User: What chemical problem does this site pose? The target is a bacterial four-helix bundle protein, and the binder is a nanobody, numbered sequentially along its chain.

Target: MKDFRKLNVWQKAHELALEVYGATASFPRDEIYGLTSQIRRACVSIPANIAEGCGGQGDAEFGRFLQIAMGSASELEYHLILARELGFLKEEDSASLNKQVTEVKRMITVLIQRVKRLAVGSQPSTLRSQRSAVAESR

Starting nanobody: EVQLVESGGGVVQPGGSLRLSCVASRITSRLGPMAWYRQTPGNQRDWLATIASAGATSYADSVKGRFTVSRDNAKNTVYLQMNSLRPEDTALYYCRDSANDYWGQGTLVTVSS

Co-folded model of the target and the binder:
């Protein structure tokens, strides 16, 4: 069982979720059960699915949960667009959150590709203990 | 380009306390989410704590209850209050501007056994 807390992608996704909760705190009250709820569910789903993938056995299951997390990240990206266009997010908040979600998506993509290479027997050195070590560079 | 400078490291006895500071300069906008890490020789940097722009915090299990992260946005500074220090806390401590992946140079903490 992998410790998800050691994964850079989880650390970044969790941080993104905290940022989204902070940024959406000022959304109109009419949105409590609308966009605010949807955006918060999407952002939490990213680190939650990464963590769930770490609780299972084997690289195939981990890869499956990373794919689910990627879908949630894409959903969040859309919600951020809508929030900006409706005027709920200031420009600097929107830019910062978009940068963060883009980076999380890049990290998930890299990790999915590493899992795929191990599954088909391509020549990686190892991925098992290195997911936290080699998951991200800039 | 954000520039991060950590300070406050030093030598303390087990059970002692230190307060680390991370001052950010060259900020073109508000300082975003920040995090603290530490590194021992031959090992990867370990995540310790995160503080969001609005102040929400999160901690690794190894430091929860002993370390407290805080920020002063007027000073563009993040702090790590370290209490009940143990010899295994000996490490080089870094702050990170996580959104932009900038790191400080690190400040050394030594807890003598």
């Amino acid at each position: 069982m992998k410790d998800f807390r050691k994964l850079n992608v989880w650390q970044k996704a969790h941080e993104l979720a905290l940022e989204v909760y902070g940024a959406t705190a000022s959304f109109p009250r009419d949105e409590i059960y609308g966009l605010t709820s949807q955006i918060r569910r999407a952002c939490v789903s990213i680190p939650a699915n990464i963590a769930e993938g770490c609780g299972g056995q084997g690289d195939a299951e981990f890869g499956r949960f990373l794919q689910i997390a990627m879908g949630s990240a894409s959903e969040l990206e859309y919600h951020l667009i809508l929030a900006r266009e409706l005027g709920f997010l200031k420009e600097e908040d929107s830019a910062s959150l978009n940068k963060q979600v883009t980076e999380v998506k890049r990290m998930i993509t890299v990790l999915i590709q590493r899992v795929k290479r191990l599954a088909v027997g391509s020549q990686p050195s190892t991925l098992r203990s290195q997911r936290s070590a080699v998951a991200e560079s800039r | 380009e954000v520039q991060l400078v950590e300070s406050g490291g030093g030598v303390v006895q087990p059970g002692g306390s230190l307060r680390l500071s991370c001052v950010a300069s060259r900020i073109t906008s508000r300082l975003g989410p920040m995090a603290w890490y530490r590194q021992t020789p031959g090992n990867q940097r370990d995540w310790l704590a995160t503080i969001a722009s609005a102040g929400a915090t999160s901690y690794a299990d190894s430091v929860k209850g002993r370390f407290t992260v805080s920020r002063d946005n007027a000073k563009n500074t993040v702090y790590l209050q370290m209490n009940s220090l143990r010899p295994e806390d000996t490490a080089l401590y870094y702050c990170r501007d996580s959104a932009n992946d900038y790191w400080g140079q690190g400040t050394l903490v030594t807890v003598s056994s």

Advisor: The site is a helical surface crowded with charges of both signs, which need partners if they are to be buried. The target's Glu15, Glu19, Glu92, Asp93 and Glu103 lie among Lys12 and Lys99, with Trp10 and Leu18 offering nonpolar surface. All structures and outcomes here are computed, with no measured affinities behind them.

User: The first step is S29K+G32Y+P33S+D101N. In CDR1, Ser29 and Gly32 make no steady contact, while Pro33 rests against the target's Glu15 and Glu19. In CDR3, Asp101 forms a salt bridge to target Lys12 but lies near target Glu103. Does this sacrifice binding strength?

Advisor: No, predicted strength improves, making this the current lead. Tyr32 lies against the target's Glu19, Asp93 and Ser96 and hydrogen-bonds to Asp93. Ser33 adds hydrogen bonding to target Glu19, and Lys29 grazes target Glu92. Neutral Asn101 hydrogen-bonds to target Lys12 and Glu103, plausibly relieving repulsion. The binder's Arg30 loses its salt bridge to Glu92. No substitution can be credited alone.

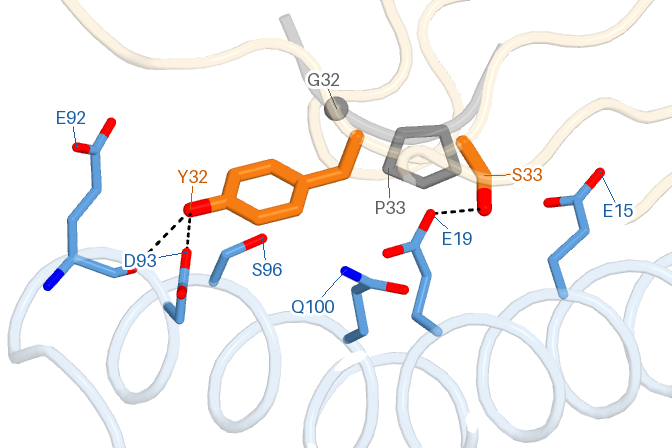
P33S and G32Y near target Glu15, Glu19, Asp93 and Ser96, with old side chains gray, new ones orange and target residues blue. The close-ups each come from a single predicted structure, whose polar contacts are dashed; some don't hold up in repeat predictions, and the text doesn't count them.

User: Next is A35G+A99K+N100K+N101K. Ala35 in CDR1 brushes target Glu15. In CDR3, Ala99 touches target Gln100, Asn100 hydrogen-bonds to target Lys99, and Asn101 to target Lys12 and Glu103. Where does this stand against the current lead?

Advisor: Far behind in predicted binding. The nanobody docks differently: its Lys99 just reaches target Gly22, and the other new residues hold no steady contact. Placing lysines opposite the target's own lysines probably causes repulsion.

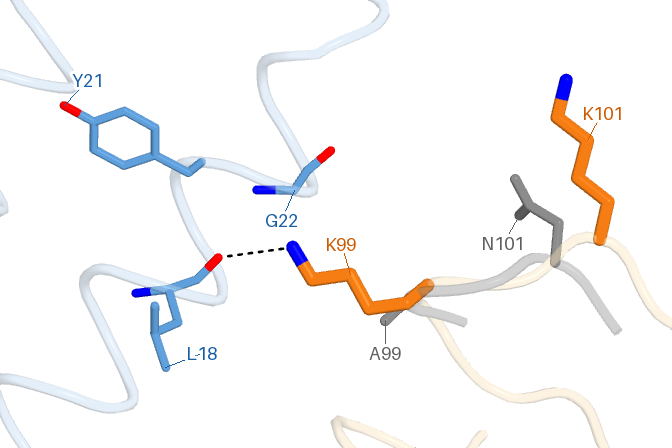
A99K and N101K near target Leu18, Tyr21 and Gly22, with the old binder laid onto the new pose.

User: Consider R30S+S33R+T50R+N100S. Arg30 bonds to the target's Glu92 and Asp93, Ser33 to its Glu19, CDR2's Thr50 to its Glu15, and Asn100 to its Lys99. True or false: this makes a weaker binder.

Advisor: True, it is predicted to be much weaker, with no reliable binding pose. Arginines may be too bulky for these close contacts with glutamates, though the serines could also contribute.

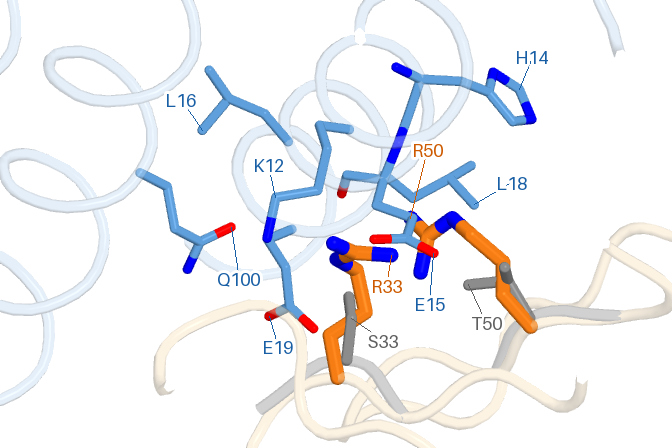
S33R and T50R near target Glu15, Leu18 and Glu19, with the variant laid onto the earlier pose.

User: Ala52 in CDR2 sits against target Leu18. Would A52H be a gain or a loss?

Advisor: A large predicted loss, leaving the docking uncertain. A methyl group suits close contact with leucine, whereas a polar ring probably lacks room.

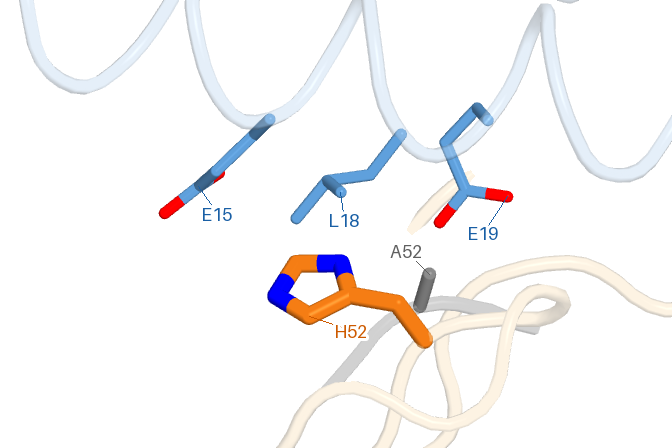
A52H beside target Glu15, Leu18 and Glu19.

User: Ser53 in CDR2 hydrogen-bonds to target Glu19 through both backbone and side chain. Does S53D sacrifice binding strength?

Advisor: Yes, predicted strength falls sharply, and no dependable pose emerges. Aspartate replaces a hydrogen-bond donor with a negative charge, which the glutamate would likely repel.

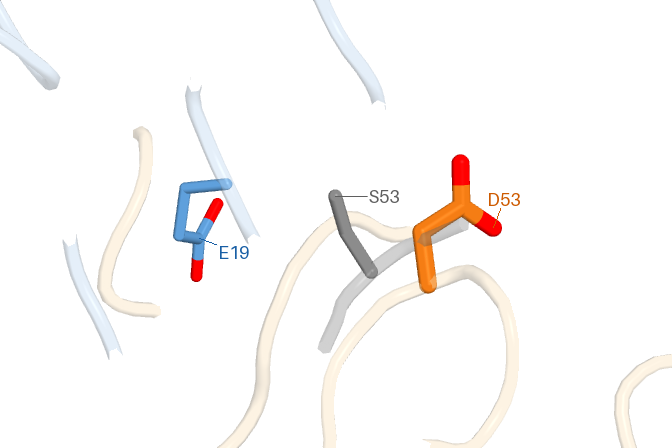
S53D beside target Glu19.

User: Ala99 in CDR3 touches target Gln100. Where does A99V stand relative to the current lead?

Advisor: Ahead in the predictions, so it becomes the current lead. Valine keeps that contact, perhaps covering more of the glutamine without adding charge. Elsewhere, the binder's Ala56 meets target Leu18, while its Arg96 loses a hydrogen bond to target Asn8.

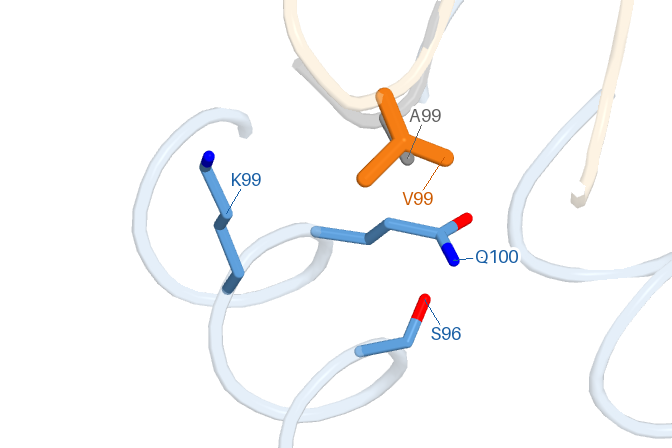
A99V near target Ser96, Lys99 and Gln100.

User: Ser33 nestles against the target's Glu15 and Glu19, hydrogen-bonding to the latter. True or false: S33K weakens binding.

Advisor: True, predicted binding is far weaker, and the nanobody cannot be placed with confidence. The charge is complementary, but a long lysine probably cannot reproduce serine's short-range fit. Arginine here may have had the same difficulty.

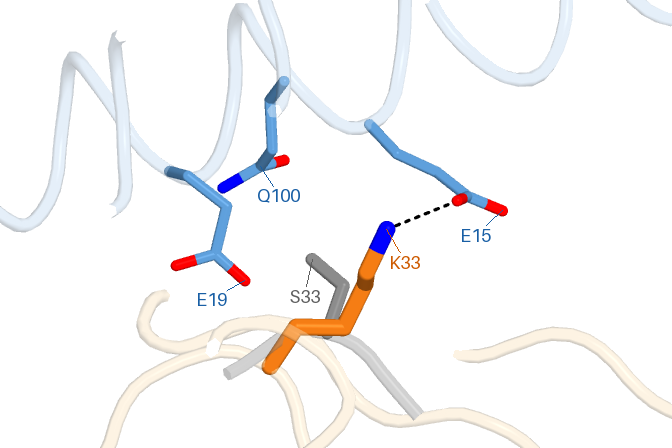
S33K near target Glu15, Glu19 and Gln100.

User: Ser98 in CDR3 hydrogen-bonds to target Glu15 and, through its backbone, to target Lys12. Is S98R a gain or a loss?

Advisor: A heavy predicted loss, without a trustworthy pose. Arginine likely crowds this spot and brings positive charge close to that lysine.

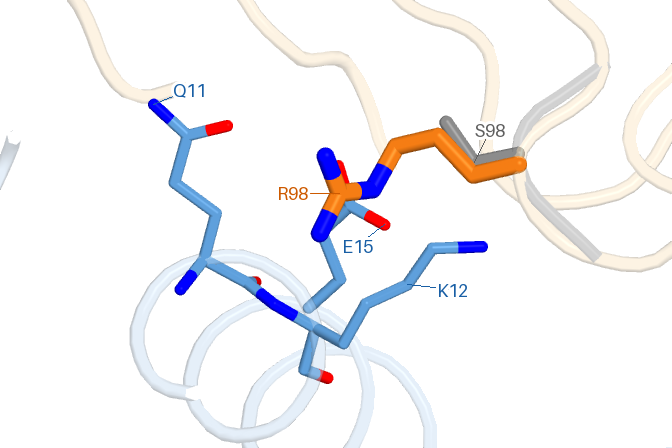
S98R near target Gln11, Lys12 and Glu15, with the variant laid onto the earlier pose.

User: Now A35V+S53H+S58L+S98N. Ala35 grazes target Glu15, and CDR2's Ser58 grazes target His14. Ser53 bonds to target Glu19, and Ser98 to target Lys12 and Glu15. Is strength sacrificed?

Advisor: Yes, a great deal in the model, which finds no convincing pose. Every substitution adds bulk, and hydroxyls serving the glutamates disappear, but their effects cannot be separated.

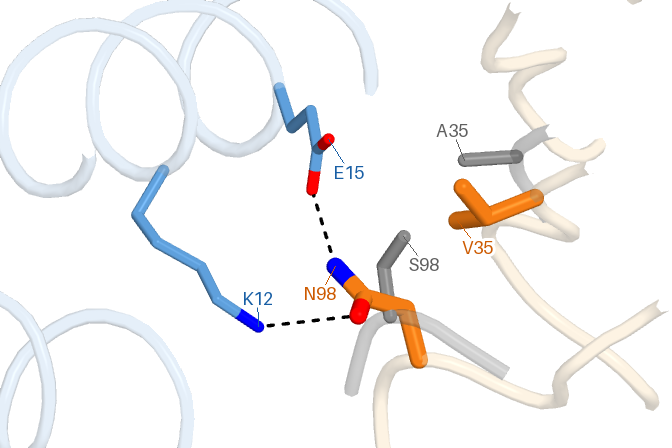
S98N and A35V near target Lys12 and Glu15.

User: Arg30 in CDR1 forms a salt bridge to target Asp93 and meets target Glu92 through packing and a backbone hydrogen bond. Where does R30Y stand?

Advisor: Behind the current lead in predicted binding. Tyrosine only skims Glu92, and the binder's Ala56 leaves target Leu18. The acidic patch appears to favor a positive partner at this position.

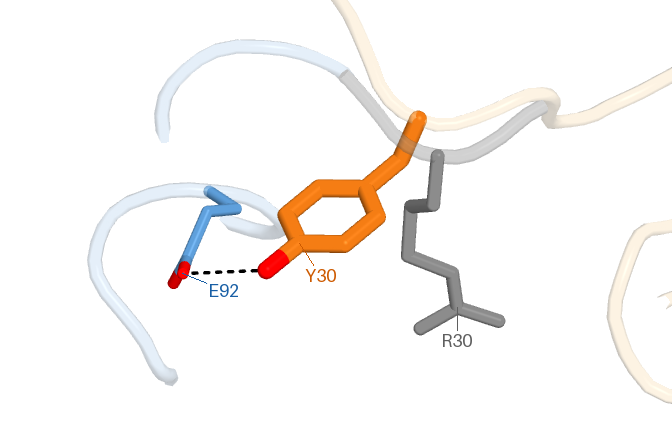
R30Y beside target Glu92, with the old binder laid onto the new pose.

User: Take Y32W+S33T+S53G+N100D. Tyr32 covers the target's Glu19, Asp93 and Ser96, both serines bond to its Glu19, and Asn100 bonds to its Lys99. True or false: binding weakens.

Advisor: True, and the predicted drop is large, with the pose unresolved. Several neighbors of Glu19 change shape at once and one loses its hydroxyl, which may undo the fit. No single cause is isolated.

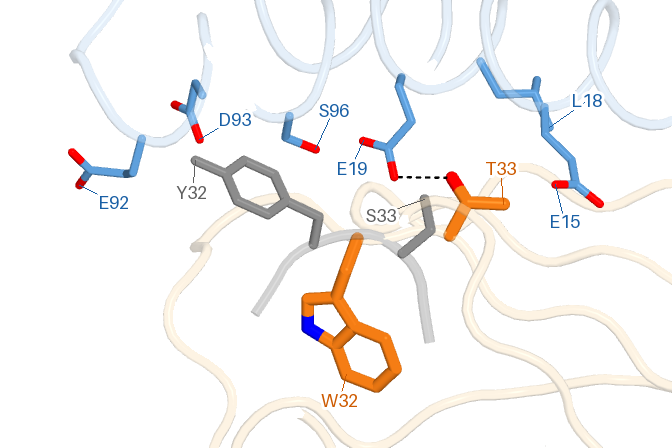
S33T and Y32W near target Glu15, Glu19, Asp93 and Ser96.

User: Tyr32 also hydrogen-bonds to target Asp93 as it spans that patch. Would Y32H be a gain or a loss?

Advisor: A predicted loss. Histidine keeps only the contact with target Ser96, suggesting that it lacks tyrosine's reach. The binder's Arg96 gains a salt bridge to target Glu15 and its Val99 meets target Lys99, but its Thr50 loses the hydrogen bond to Glu15 and its Ala56 leaves target Leu18.

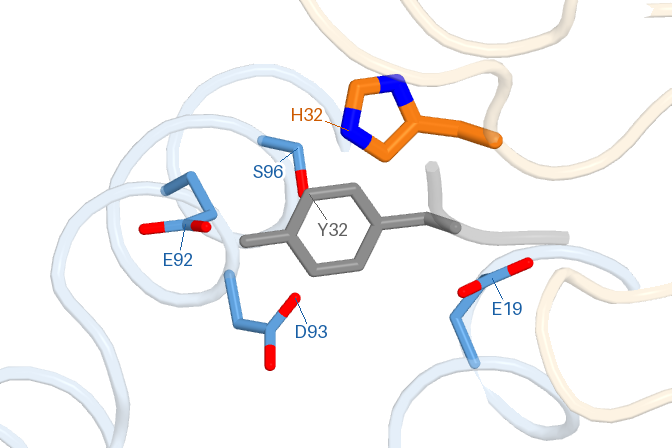
Y32H near target Glu19, Glu92, Asp93 and Ser96.

User: Ser58 in CDR2 makes only glancing contact with target His14. Does S58A sacrifice binding strength?

Advisor: No, predicted strength improves, and this becomes the current lead. Alanine lightly touches the target's His14 and Leu18. The contacts explain little, though shedding an underused hydroxyl may make this spot easier to bury.

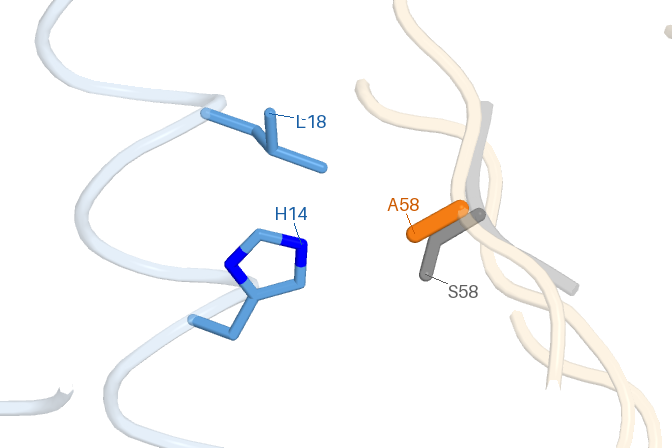
S58A near target His14 and Leu18.

User: Tyr32 still lies across the target's Glu19, Asp93 and Ser96. Where does Y32R stand against the current lead?

Advisor: Behind it, according to the predictions. Arginine forms salt bridges to target Glu92 and Asp93 and touches Ser96, but gives up Glu19, as histidine did. Tyrosine's span across the patch seems to matter more than added charge pairing.

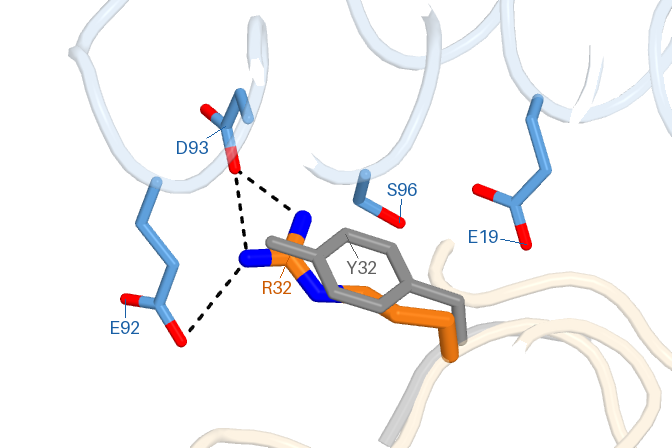
Y32R near target Glu19, Glu92, Asp93 and Ser96.

User: Ala58 brushes the target's His14 and Leu18. True or false: A58L makes a weaker binder.

Advisor: True, it is modelled as weaker. Leucine presses against target Trp10 and His14, but other binder contacts vanish: framework Tyr37 with target Gln11, framework Trp47 with Trp10, and Ala52 with Leu18. The larger side chain probably props the surfaces apart.

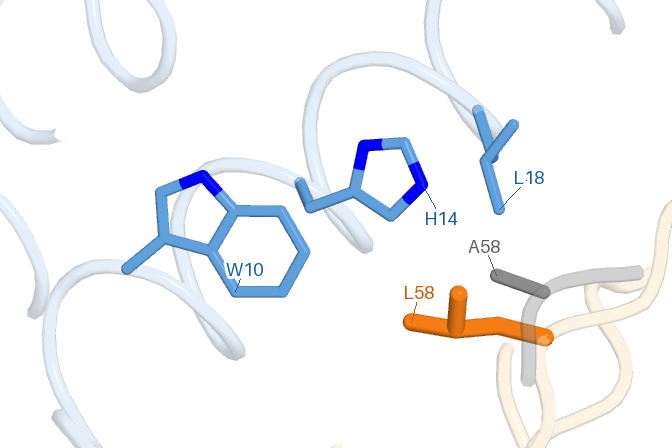
A58L near target Trp10, His14 and Leu18.

User: What about R30S+A52N+S53V+S98R? Arg30 holds the target's Glu92 and Asp93, Ala52 touches its Leu18 and Glu19, Ser53 bonds to its Glu19, and Ser98 to its Lys12 and Glu15. Gain or loss?

Advisor: A large predicted loss, with no credible docking. S98R was already very damaging alone and may suffice, so this says little about the other substitutions.

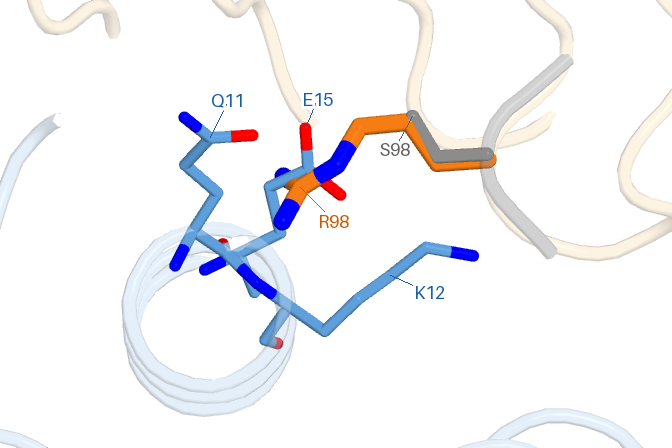
S98R near target Gln11, Lys12 and Glu15, with this variant laid onto the earlier pose.

User: Consider Y32Q+S53V+S98T+V99P. Tyr32 bonds to target Asp93, Ser53 to target Glu19, and Ser98 to target Lys12 and Glu15, while Val99 rests on target Gln100. Does this sacrifice strength?

Advisor: Yes, predicted strength drops steeply, and no pose is well supported. The aromatic ring and Ser53's hydroxyl go, and proline may distort CDR3. Any of these could contribute.

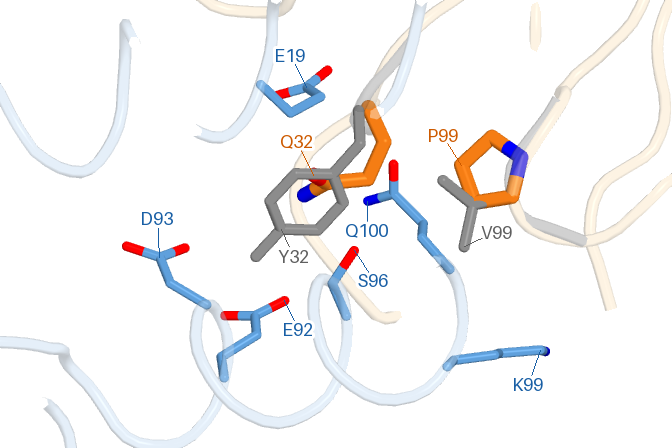
Y32Q and V99P near target Glu19, Asp93, Ser96 and Gln100, with the variant laid onto the earlier pose.

User: Which design comes out best overall?

Advisor: The one carrying S29K+G32Y+P33S+S58A+A99V+D101N. It is predicted to bind far better than the starting nanobody, with a confidently modelled interface.

Final nanobody: EVQLVESGGGVVQPGGSLRLSCVASRITKRLYSMAWYRQTPGNQRDWLATIASAGATAYADSVKGRFTVSRDNAKNTVYLQMNSLRPEDTALYYCRDSVNNYWGQGTLVTVSS

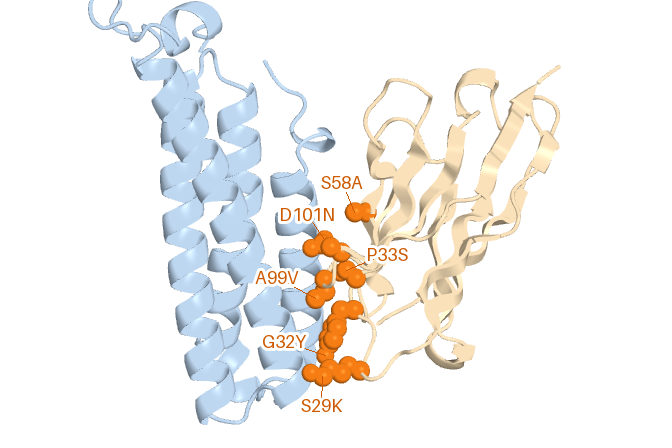
The whole final complex, with the target pale blue, the binder pale orange and side chains that differ from the start as orange spheres.

User: What does this target want from a binder?

Advisor: The predictions favor small hydroxyl side chains against the target's Glu15 and Glu19, supplied by the binder's Ser33, Thr50, Ser53 and Ser98. At the target's Glu92 and Asp93, they favor arginine at binder position 30 and tyrosine at 32. Compact nonpolar residues do best at binder positions 52, 58 and 99: alanines near target Leu18 and valine against target Gln100.

The best design also uses neutral amides, Asn100 and Asn101, to meet the target's Lys99, Lys12 and Glu103, though neither was tested alone. Its framework contributes Tyr37 at target Gln11, Trp47 at target Trp10, and Asp61 in a salt bridge with target Arg5.

The predictions argue against bulk at binder positions 33, 52, 58 and 98, an acid facing target Glu19, and clustered lysines in CDR3. On this surface, an opposite charge appears useful only where the side chain carrying it also fits.